The target is a bacterial Xcc1710-like domain-containing protein.

Target sequence: MLHQQSTPNVNTIRAIEPGRIKINDQFYDNSLLVTAEIIDNNWIVNKPEELTVEIIEELLNHQPEIIIIGSGLKHHFLDPMLTLTATQQGIGIEIMTTEAACHTYNILIGEDRDVLAALII

Starting nanobody, numbered sequentially rather than by an antibody scheme: EVQLQESGGGLVQAGGSLRLSCAASGSISRFALLGWYRQAPGKQREVVAVILKTGKIAYVDSVKGRFTISRDNAKNTVYLQMNSLKPEDTAVYYCNVYDNELGRSGEWGKGTLVTVSS

Structure prediction before any mutation:
């Protein structure tokens, strides 16, 4: 009898390659949200310039301790108007390249922190 | 493209109040986020308060309970009611919009100077 339905208990980023990211045993080649418990690969943000107020509010609705936004290959700045509602709720929000975001996510997950990574691929 | 003009600043003693206005040259109803910033001498401009189209509001900790942001879409105006003013509130105050389509703040106006004396 085959045991085909084992899944990891905590989503961990295993590889970062051009145009795709391996989470656990699977590669993803489009933008996604990842937490310890969920992977949502229907995230439609393809460029950091597409981050709207509504998109930031949707991330905040997950109510994590920390949001890490991976901006793709280039550094991107978040306008302070977008982040004030996060900081007022006590939610940390940071933006960095997607490679840096993946590394930061793994560190925070390893520390058992409640992190949401929003990764632009 | 929308132009913003701040007014209502002035000299006030500590503990006093001022109401700032931000008049827009066009409709502000399309912007999901409006806000006030301030810049004290020698410091970087910092966000003070924001109001979303949904009515959700956020303040920086240093002004919570003292400042109130509001918007009047019919008049294309944003307000900042500032109570219990302190000398550290001294700054040039600016309003702006966040433009979802551009992914950035709009153009900055000249601001309005608020001076709080002891």
């Amino acid at each position: 009898m085959l045991h085909q339905q084992s899944t990891p208990n905590v989503n961990t980023i295993r590889a970062i390659e051009p145009g795709r990211i391996k989470i656990n045993d699977q590669f993803y080649d489009n933008s996604l949200l990842v937490t310890a418990e969920i992977i949502d690969n229907n995230w439609i943000v393809n460029k950091p310039e597409e981050l709207t107020v509504e998109i930031i509010e949707e991330l905040l609705n997950h109510q994590p301790e920390i949001i890490i936004i991976g901006s793709g290959l280039k550094h991107h700045f978040l306008d302070p108007m977008l982040t004030l509602t996060a900081t007022q709720q006590g939610i940390g929000i940071e933006i960095m390249t997607t490679e840096a975001a993946c590394h930061t996510y793994n560190i925070l997950i390893g520390e058992d922190r409640d992190v949401l990574a929003a990764l632009i691929i | 493209e929308v132009q913003l003009q701040e007014s209502g600043g002035g000299l006030v003693q500590a503990g006093g109040s001022l109401r700032l206005s931000c008049a827009a040259s066009g409709s502000i109803s399309r912007f999901a986020l409006l806000g006030w910033y301030r810049q004290a001498p020698g410091k970087q401009r910092e966000v003070v308060a924001v109001i979303l189209k949904t009515g959700k509001i956020a303040y920086v900790d240093s002004v919570k309970g003292r400042f109130t942001i509001s918007r009047d879409n019919a008049k294309n105006t944003v307000y900042l009611q500032m109570n219990s003013l302190k000398p550290e509130d001294t700054a040039v105050y600016y309003c702006n919009v966040y433009d979802n389509e551009l992914g950035r703040s709009g153009e900055w106006g000249k601001g309005t100077l608020v001076t709080v004396s002891s």

All structures and changes in binding described here are computed predictions, and none has been checked by experiment.

## Design 1: Gly103

The first mutation, p.Gly103His, sits in the nanobody's CDR3, where the glycine only grazes the target's Glu49. The modelled interface deteriorates sharply, and no reliable binding pose emerges. So little contact is at stake that the cause may lie in the loop, which could need glycine's small size or backbone freedom.

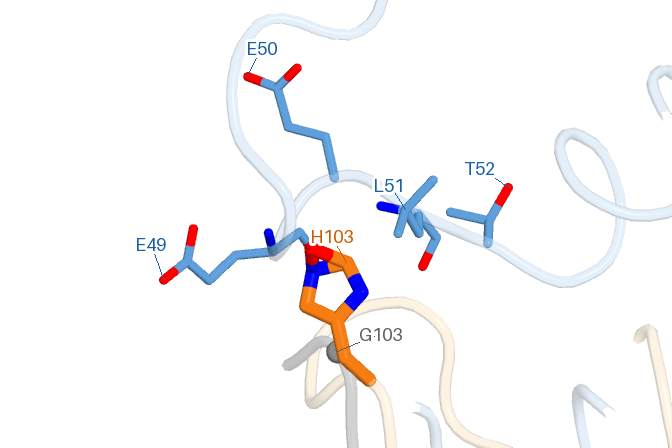
Close-up of p.Gly103His near the target's Glu49 and Thr52, with the old side chain gray, the new one orange and target residues blue. Here and below, any dashes link polar atoms that lie close in one sampled model; the text follows the consensus of the predictions, so the two can differ.

## Design 2: Lys56, Arg104 and Ser105

Next comes p.Lys56Glu/p.Arg104Gly/p.Ser105Met. Lys56 in CDR2 forms a salt bridge with the target's Glu57; in CDR3, Arg104 has no lasting contact and Ser105 hydrogen-bonds to the target's Asp79. Together they make the modelled interface deteriorate severely, leaving the pose uncertain. Facing one carboxylate with another is probably costly, as is losing the serine hydroxyl, but the effects cannot be separated.

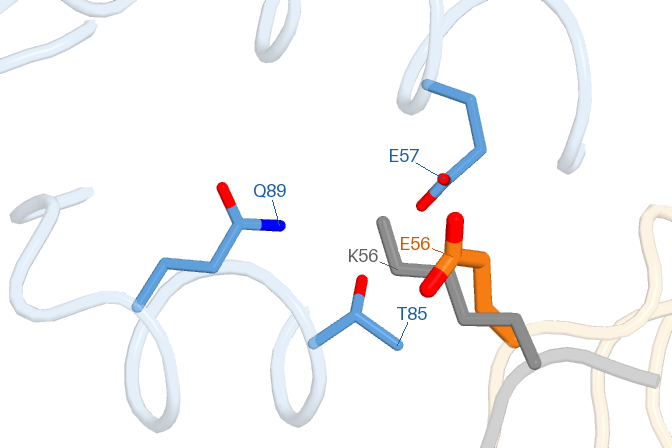
The p.Lys56Glu mutation, overlaid on the earlier pose, by the target's Glu57 and Thr85.

## Design 3: Leu34, Val50 and Ala58

In p.Leu34Phe/p.Val50Pro/p.Ala58Leu, the CDR1 leucine barely reaches the target's Met81, while in CDR2 Val50 rests against the target's Met81 and Leu84, and Ala58 against its Leu84, Thr85 and Gln88. A large deterioration of the modelled interface follows, with no dependable pose. Proline could disrupt the strand, and either larger side chain could crowd its surroundings.

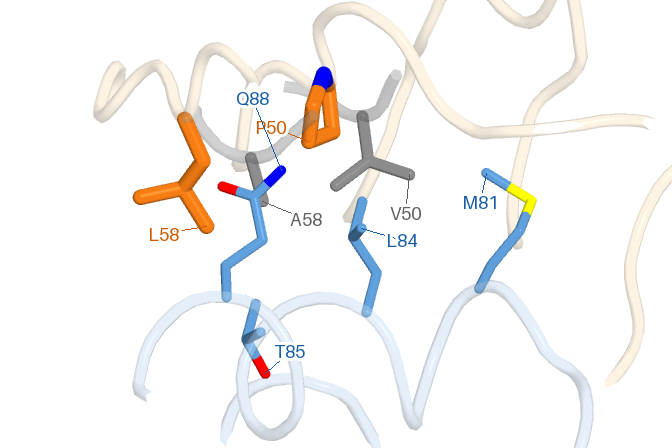
View of p.Val50Pro/p.Ala58Leu with the target's Met81, Leu84, Thr85 and Gln88.

## Design 4: Phe31

With p.Phe31Tyr, a hydroxyl is added to a CDR1 ring that has no persistent contact with the target. The modelled interface is essentially unchanged. Tyrosine finds no steady partner either, so the starting design stays.

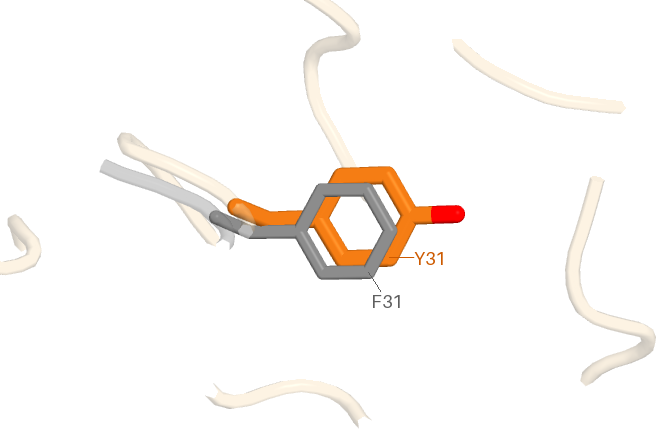
Close-up of p.Phe31Tyr, with no target residue near enough to draw.

## Design 5: Ala32

The neighboring CDR1 residue, which lies against the target's Val53, is changed by p.Ala32Thr. The modelled interface deteriorates. Threonine still touches Val53 and also packs against and hydrogen-bonds to the target's Glu54. Added contacts are no guarantee of a better fit, and the branched side chain may be awkward in this space.

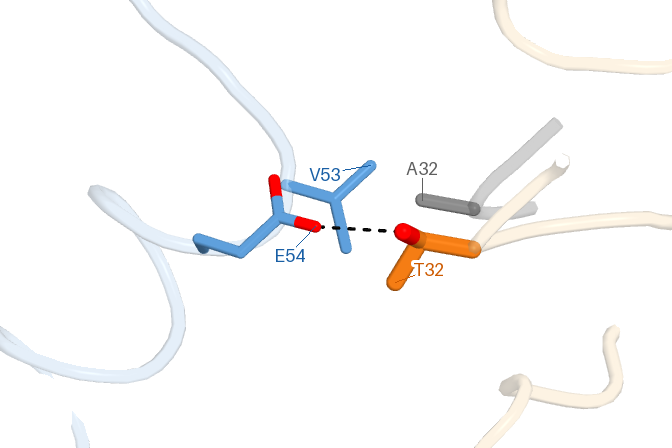
The p.Ala32Thr mutation beside the target's Val53 and Glu54.

## Design 6: Ala32, Tyr98 and Asn100

The combination p.Ala32Gln/p.Tyr98Ile/p.Asn100Thr changes that alanine along with two CDR3 residues. Tyr98 hydrogen-bonds to the target's Leu51 backbone and lies against its Asp79, Met81 and Leu82. Asn100 touches the target's Thr52 and hydrogen-bonds to its Val53 backbone and Glu54. Here the modelled interface deteriorates drastically, and the nanobody cannot be placed with confidence. Losing the aromatic ring and the amide together probably undoes much of CDR3's grip, though Gln32 may contribute.

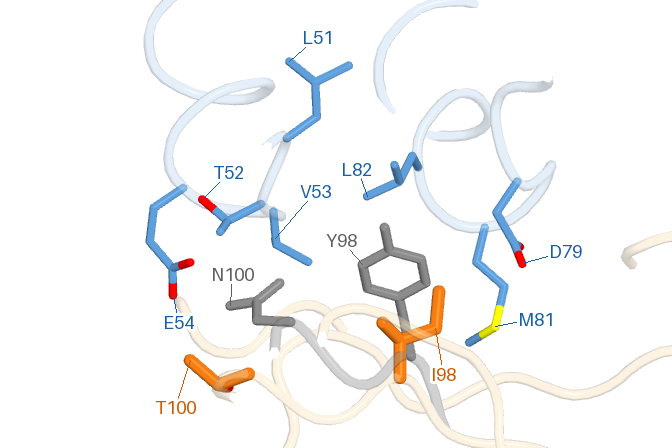
Overlay of p.Tyr98Ile/p.Asn100Thr on the earlier pose, near the target's Leu51 to Glu54, Asp79, Met81 and Leu82.

## Design 7: Ser105

On its own, p.Ser105Arg replaces the CDR3 serine that hydrogen-bonds to the target's Asp79. The modelled interface improves. Arginine lies along Asp79 and forms a salt bridge with it, and a positive charge probably suits this carboxylate better than a short, neutral hydroxyl. This becomes the best design so far, and Arg105 is carried forward.

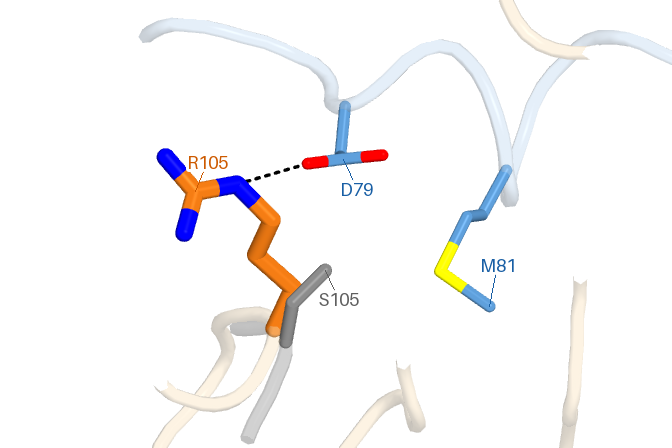
Close-up of p.Ser105Arg with the target's Asp79 and Met81.

## Design 8: Asn100

The mutation p.Asn100Ile removes the amide that hydrogen-bonds to the target's Val53 backbone and Glu54. This alone makes the modelled interface deteriorate steeply, with no trustworthy pose. Isoleucine is similar in size, but its side chain cannot hydrogen-bond, which suggests that the site needs polar chemistry.

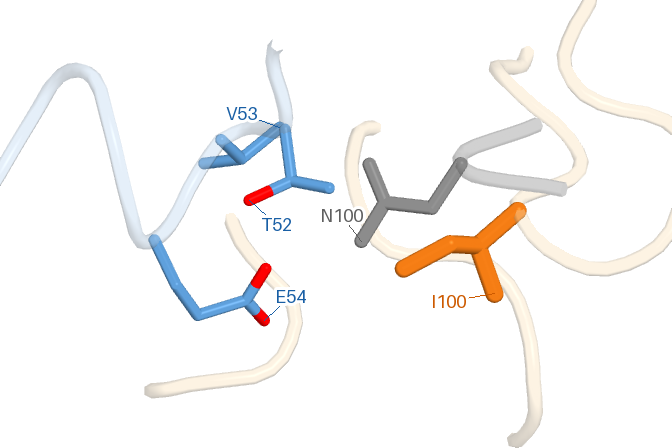
The p.Asn100Ile mutation, overlaid on the earlier pose, by the target's Thr52, Val53 and Glu54.

## Design 9: Leu52

In CDR2, p.Leu52Arg replaces a leucine nestled against the target's Val53 and Glu57. The modelled interface deteriorates greatly, and the pose is no longer well defined. Despite the nearby glutamate, this spot seems to need compact hydrophobic packing, which a long, charged side chain supplies poorly.

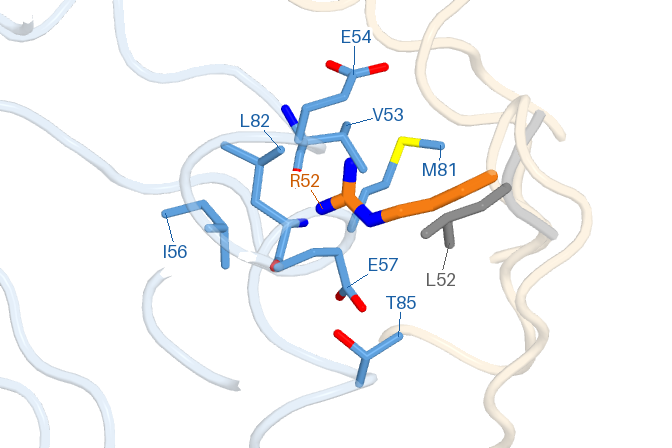
Overlay of p.Leu52Arg on the earlier pose, among the target's Val53, Glu57, Met81 and Thr85.

## Design 10: Ala58, Tyr59 and Asn100

In p.Ala58Tyr/p.Tyr59Arg/p.Asn100Met, Ala58 starts out against the target's Leu84, Thr85 and Gln88, Tyr59 has a backbone hydrogen bond to that glutamine, and Asn100 engages the target's Thr52 to Glu54. The result is a major deterioration of the modelled interface and no convincing pose. Losing the amide might suffice, and a tyrosine at 58 could also overfill the space against the target helix.

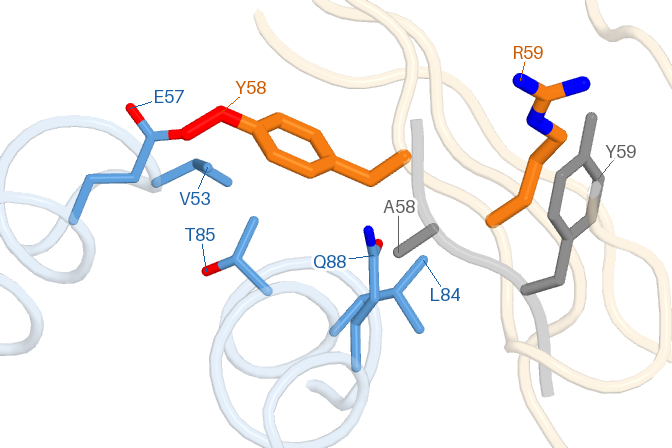
View of p.Ala58Tyr/p.Tyr59Arg with the target's Leu84, Thr85 and Gln88.

## Design 11: Gly103

Now p.Gly103His is tried with Arg105 present, the glycine still just brushing the target's Glu49. Again the modelled interface deteriorates sharply and no pose is reliable. The new salt bridge evidently cannot offset whatever histidine does to the loop.

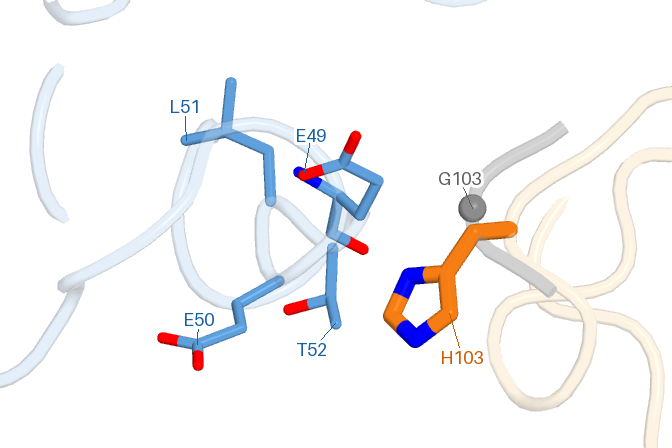
Close-up of p.Gly103His near the target's Glu49 to Thr52.

## Design 12: Tyr98, Asn100 and Gly103

All of p.Tyr98Asn/p.Asn100Ser/p.Gly103Lys falls in CDR3. In the best design so far, Tyr98 contacts the target's Asp79 and Leu82, Asn100 its Thr52 to Glu54, and Gly103, faintly, its Glu49. The modelled interface deteriorates severely, leaving the nanobody's placement unresolved. Serine is polar but may be too short to replace asparagine, and losing the ring or the glycine could matter as much.

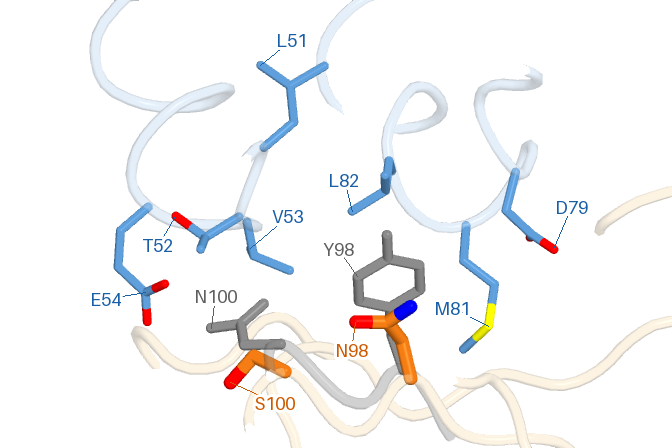
Overlay of p.Tyr98Asn/p.Asn100Ser on the earlier pose, near the target's Thr52, Glu54, Asp79 and Leu82.

## Design 13: Val50, Ile57 and Tyr59

With p.Val50Glu/p.Ile57Thr/p.Tyr59Leu the changes are in CDR2. Val50 packs against the target's Met81 and Leu84, Ile57 skims its Gln88, and the Tyr59 backbone hydrogen-bonds to that glutamine. Deterioration of the modelled interface is large, and no clear pose remains. Burying a carboxylate against methionine and leucine is the likeliest cause, although it is not tested alone.

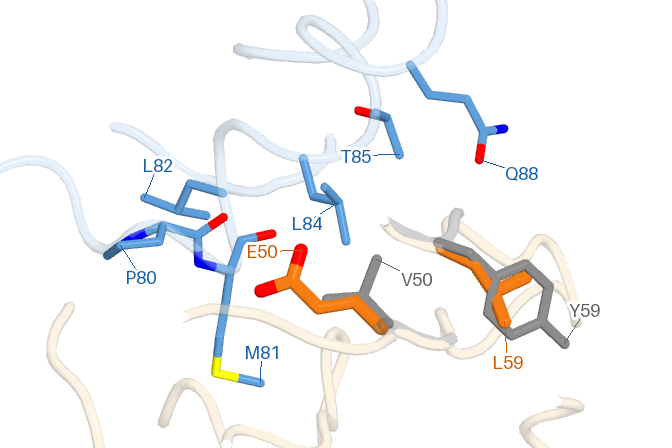
Overlay of p.Val50Glu/p.Tyr59Leu on the earlier pose, by the target's Met81, Leu84 and Gln88.

## Design 14: Asn96, Asn100 and Gly103

Back in CDR3, p.Asn96Phe/p.Asn100Met/p.Gly103His replaces an asparagine that grazes the target's Met81, the asparagine hydrogen-bonded to its Val53 and Glu54, and the glycine near its Glu49. The modelled interface deteriorates heavily, without a credible pose. His103 is damaging by itself and the Asn100 amide is lost too, so little can be inferred about Phe96.

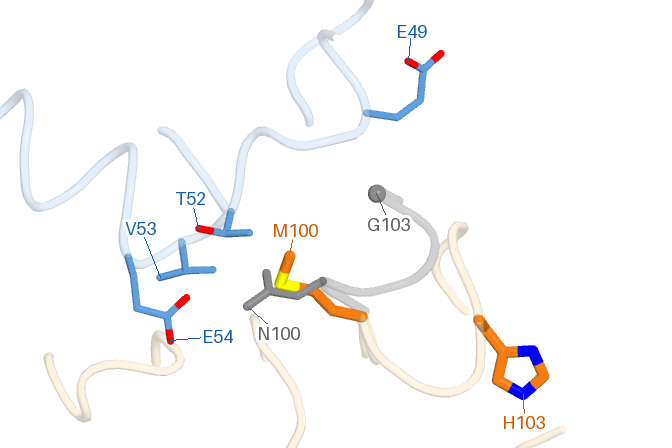
Overlay of p.Asn100Met/p.Gly103His on the earlier pose, near the target's Glu49, Thr52, Val53 and Glu54.

## Design 15: Leu33

The mutation p.Leu33Ala shortens a CDR1 side chain that presses on the target's Val53 and Met81. The modelled interface improves. Alanine only just reaches those residues, but the nanobody's Tyr98 regains its packing against Met81. Trimming the leucine may give the ring room to settle. Ala33 joins Arg105 in the best design so far.

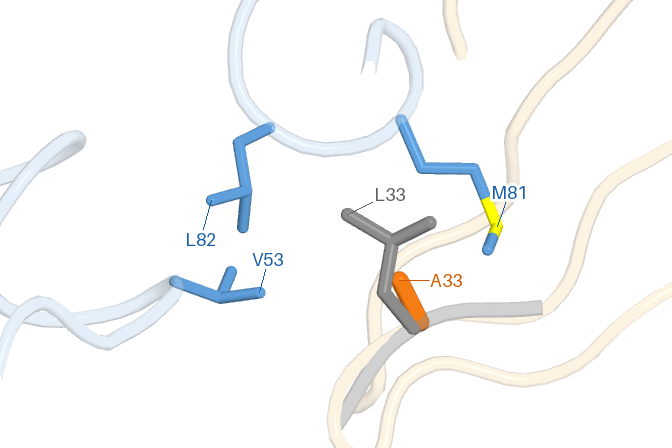
Close-up of p.Leu33Ala with the target's Val53, Met81 and Leu82.

## Design 16: Ile57

Taken alone, p.Ile57Thr alters a CDR2 residue whose backbone, in the current model, hydrogen-bonds to the target's Gln88. The modelled interface holds about steady. Threonine has only a glancing contact with Gln88, so that bond appears dispensable. The mutation is not kept here.

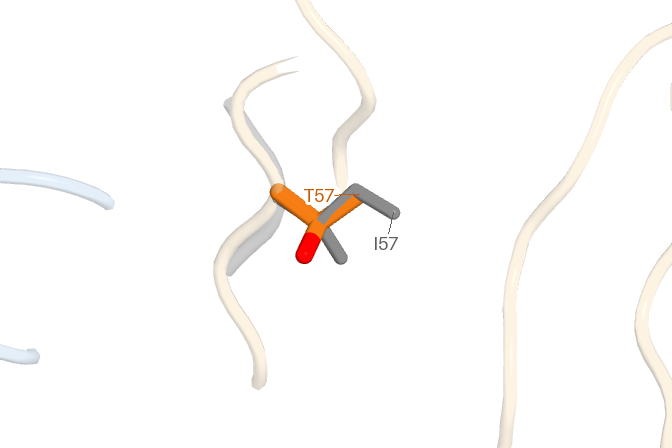
View of p.Ile57Thr, with no target residue close enough to draw.

## Design 17: Lys56

The conservative p.Lys56Arg changes a lysine that packs against the target's Glu57 and Thr85 and forms a salt bridge with the glutamate. The modelled interface deteriorates. Arginine keeps the salt bridge and the Thr85 contact but no longer lies against Glu57. Charge alone seems insufficient, and the slimmer lysine may fit better.

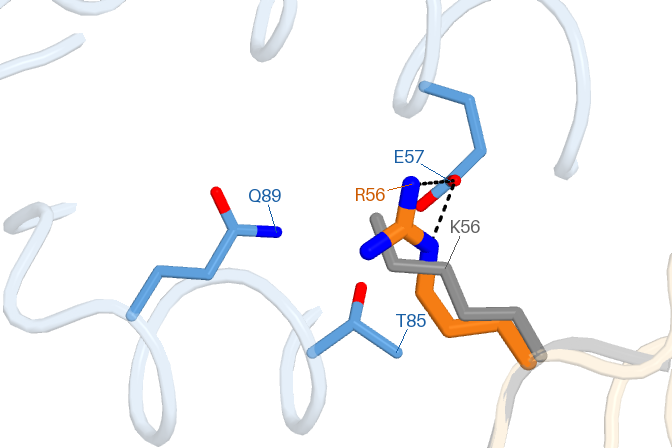
The p.Lys56Arg mutation near the target's Glu57, Thr85 and Gln89.

## Design 18: Gly35

At the end of CDR1, p.Gly35Arg replaces a glycine in marginal contact with the target's Met81. The modelled interface deteriorates dramatically, and no pose can be trusted. A large, charged side chain probably has nowhere to go in the hydrophobic packing around that methionine.

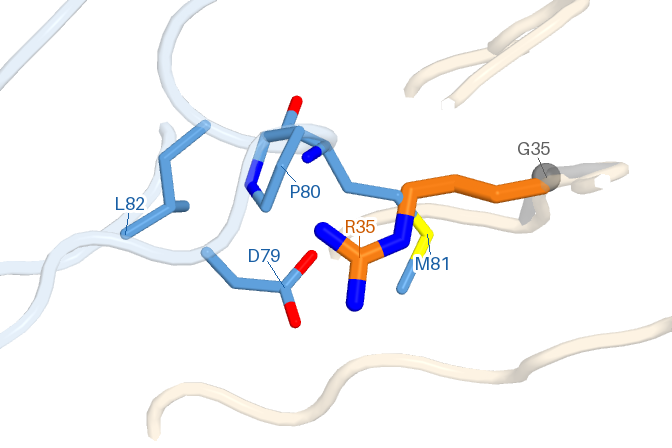
Overlay of p.Gly35Arg on the earlier pose, by the target's Asp79 to Leu82.

## Design 19: Ala32, Ile57 and Leu102

In p.Ala32Gly/p.Ile57Thr/p.Leu102Lys, Ala32 rests on the target's Val53, the Ile57 backbone hydrogen-bonds to its Gln88, and Leu102 in CDR3 has no stable contact. With these together, the modelled interface improves. Gly32 and Thr57 barely reach their partners, and Lys102 finds none. Elsewhere, Tyr98 recovers its hydrogen bond to the target's Leu51 backbone and Arg105 now packs against the target's Met81. Since Thr57 was neutral alone, the gain may come from extra room at 32 or positive charge near an acidic surface, but neither is isolated. All three are kept.

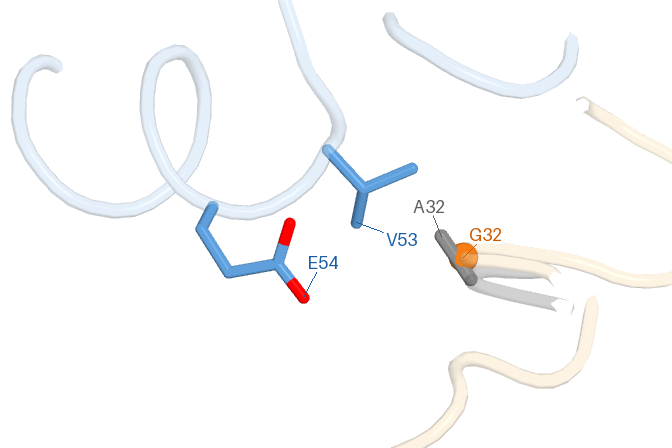
Close-up of p.Ala32Gly beside the target's Val53 and Glu54.

## What the predictions favor

The best design overall carries p.Ala32Gly/p.Leu33Ala/p.Ile57Thr/p.Leu102Lys/p.Ser105Arg. Its modelled interface is greatly improved over the start and is predicted with confidence.

Final sequence: EVQLQESGGGLVQAGGSLRLSCAASGSISRFGALGWYRQAPGKQREVVAVILKTGKTAYVDSVKGRFTISRDNAKNTVYLQMNSLKPEDTAVYYCNVYDNEKGRRGEWGKGTLVTVSS

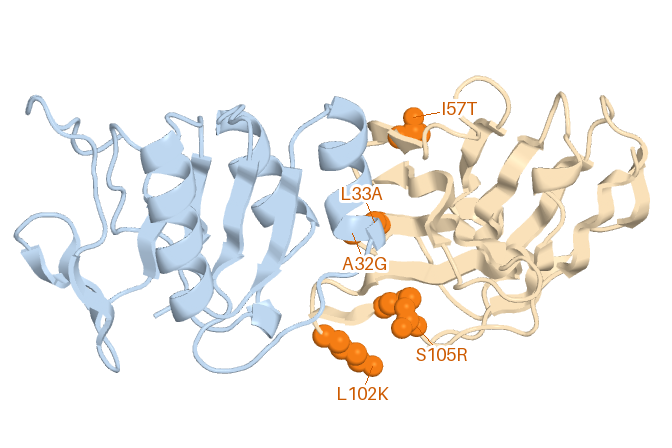
The whole final complex, with the target pale blue, the nanobody pale orange and side chains that differ from the start as orange spheres.

The predictions favor a close, largely hydrophobic fit around the target's Pro80, Met81, Leu82 and Leu84, supplied by the nanobody's framework Tyr37 and Val47, along with Val50, a small Ala58 and the aromatic Tyr98. The nanobody's Leu52 covers the target's Val53, and its Tyr59 backbone holds the target's Gln88.

Around this patch, the target's acidic residues call for matched partners: arginine at nanobody position 105 for Asp79, lysine rather than arginine at 56 for Glu57, and the amide of Asn100 for Glu54 and the Val53 backbone.

Elsewhere the models prefer small nanobody residues: alanine at 33, glycine or alanine at 32, and glycine at 35 and 103. The changes to avoid are added bulk at those positions, charge in the hydrophobic contacts at 52 and probably 50, and loss of the Asn100 amide.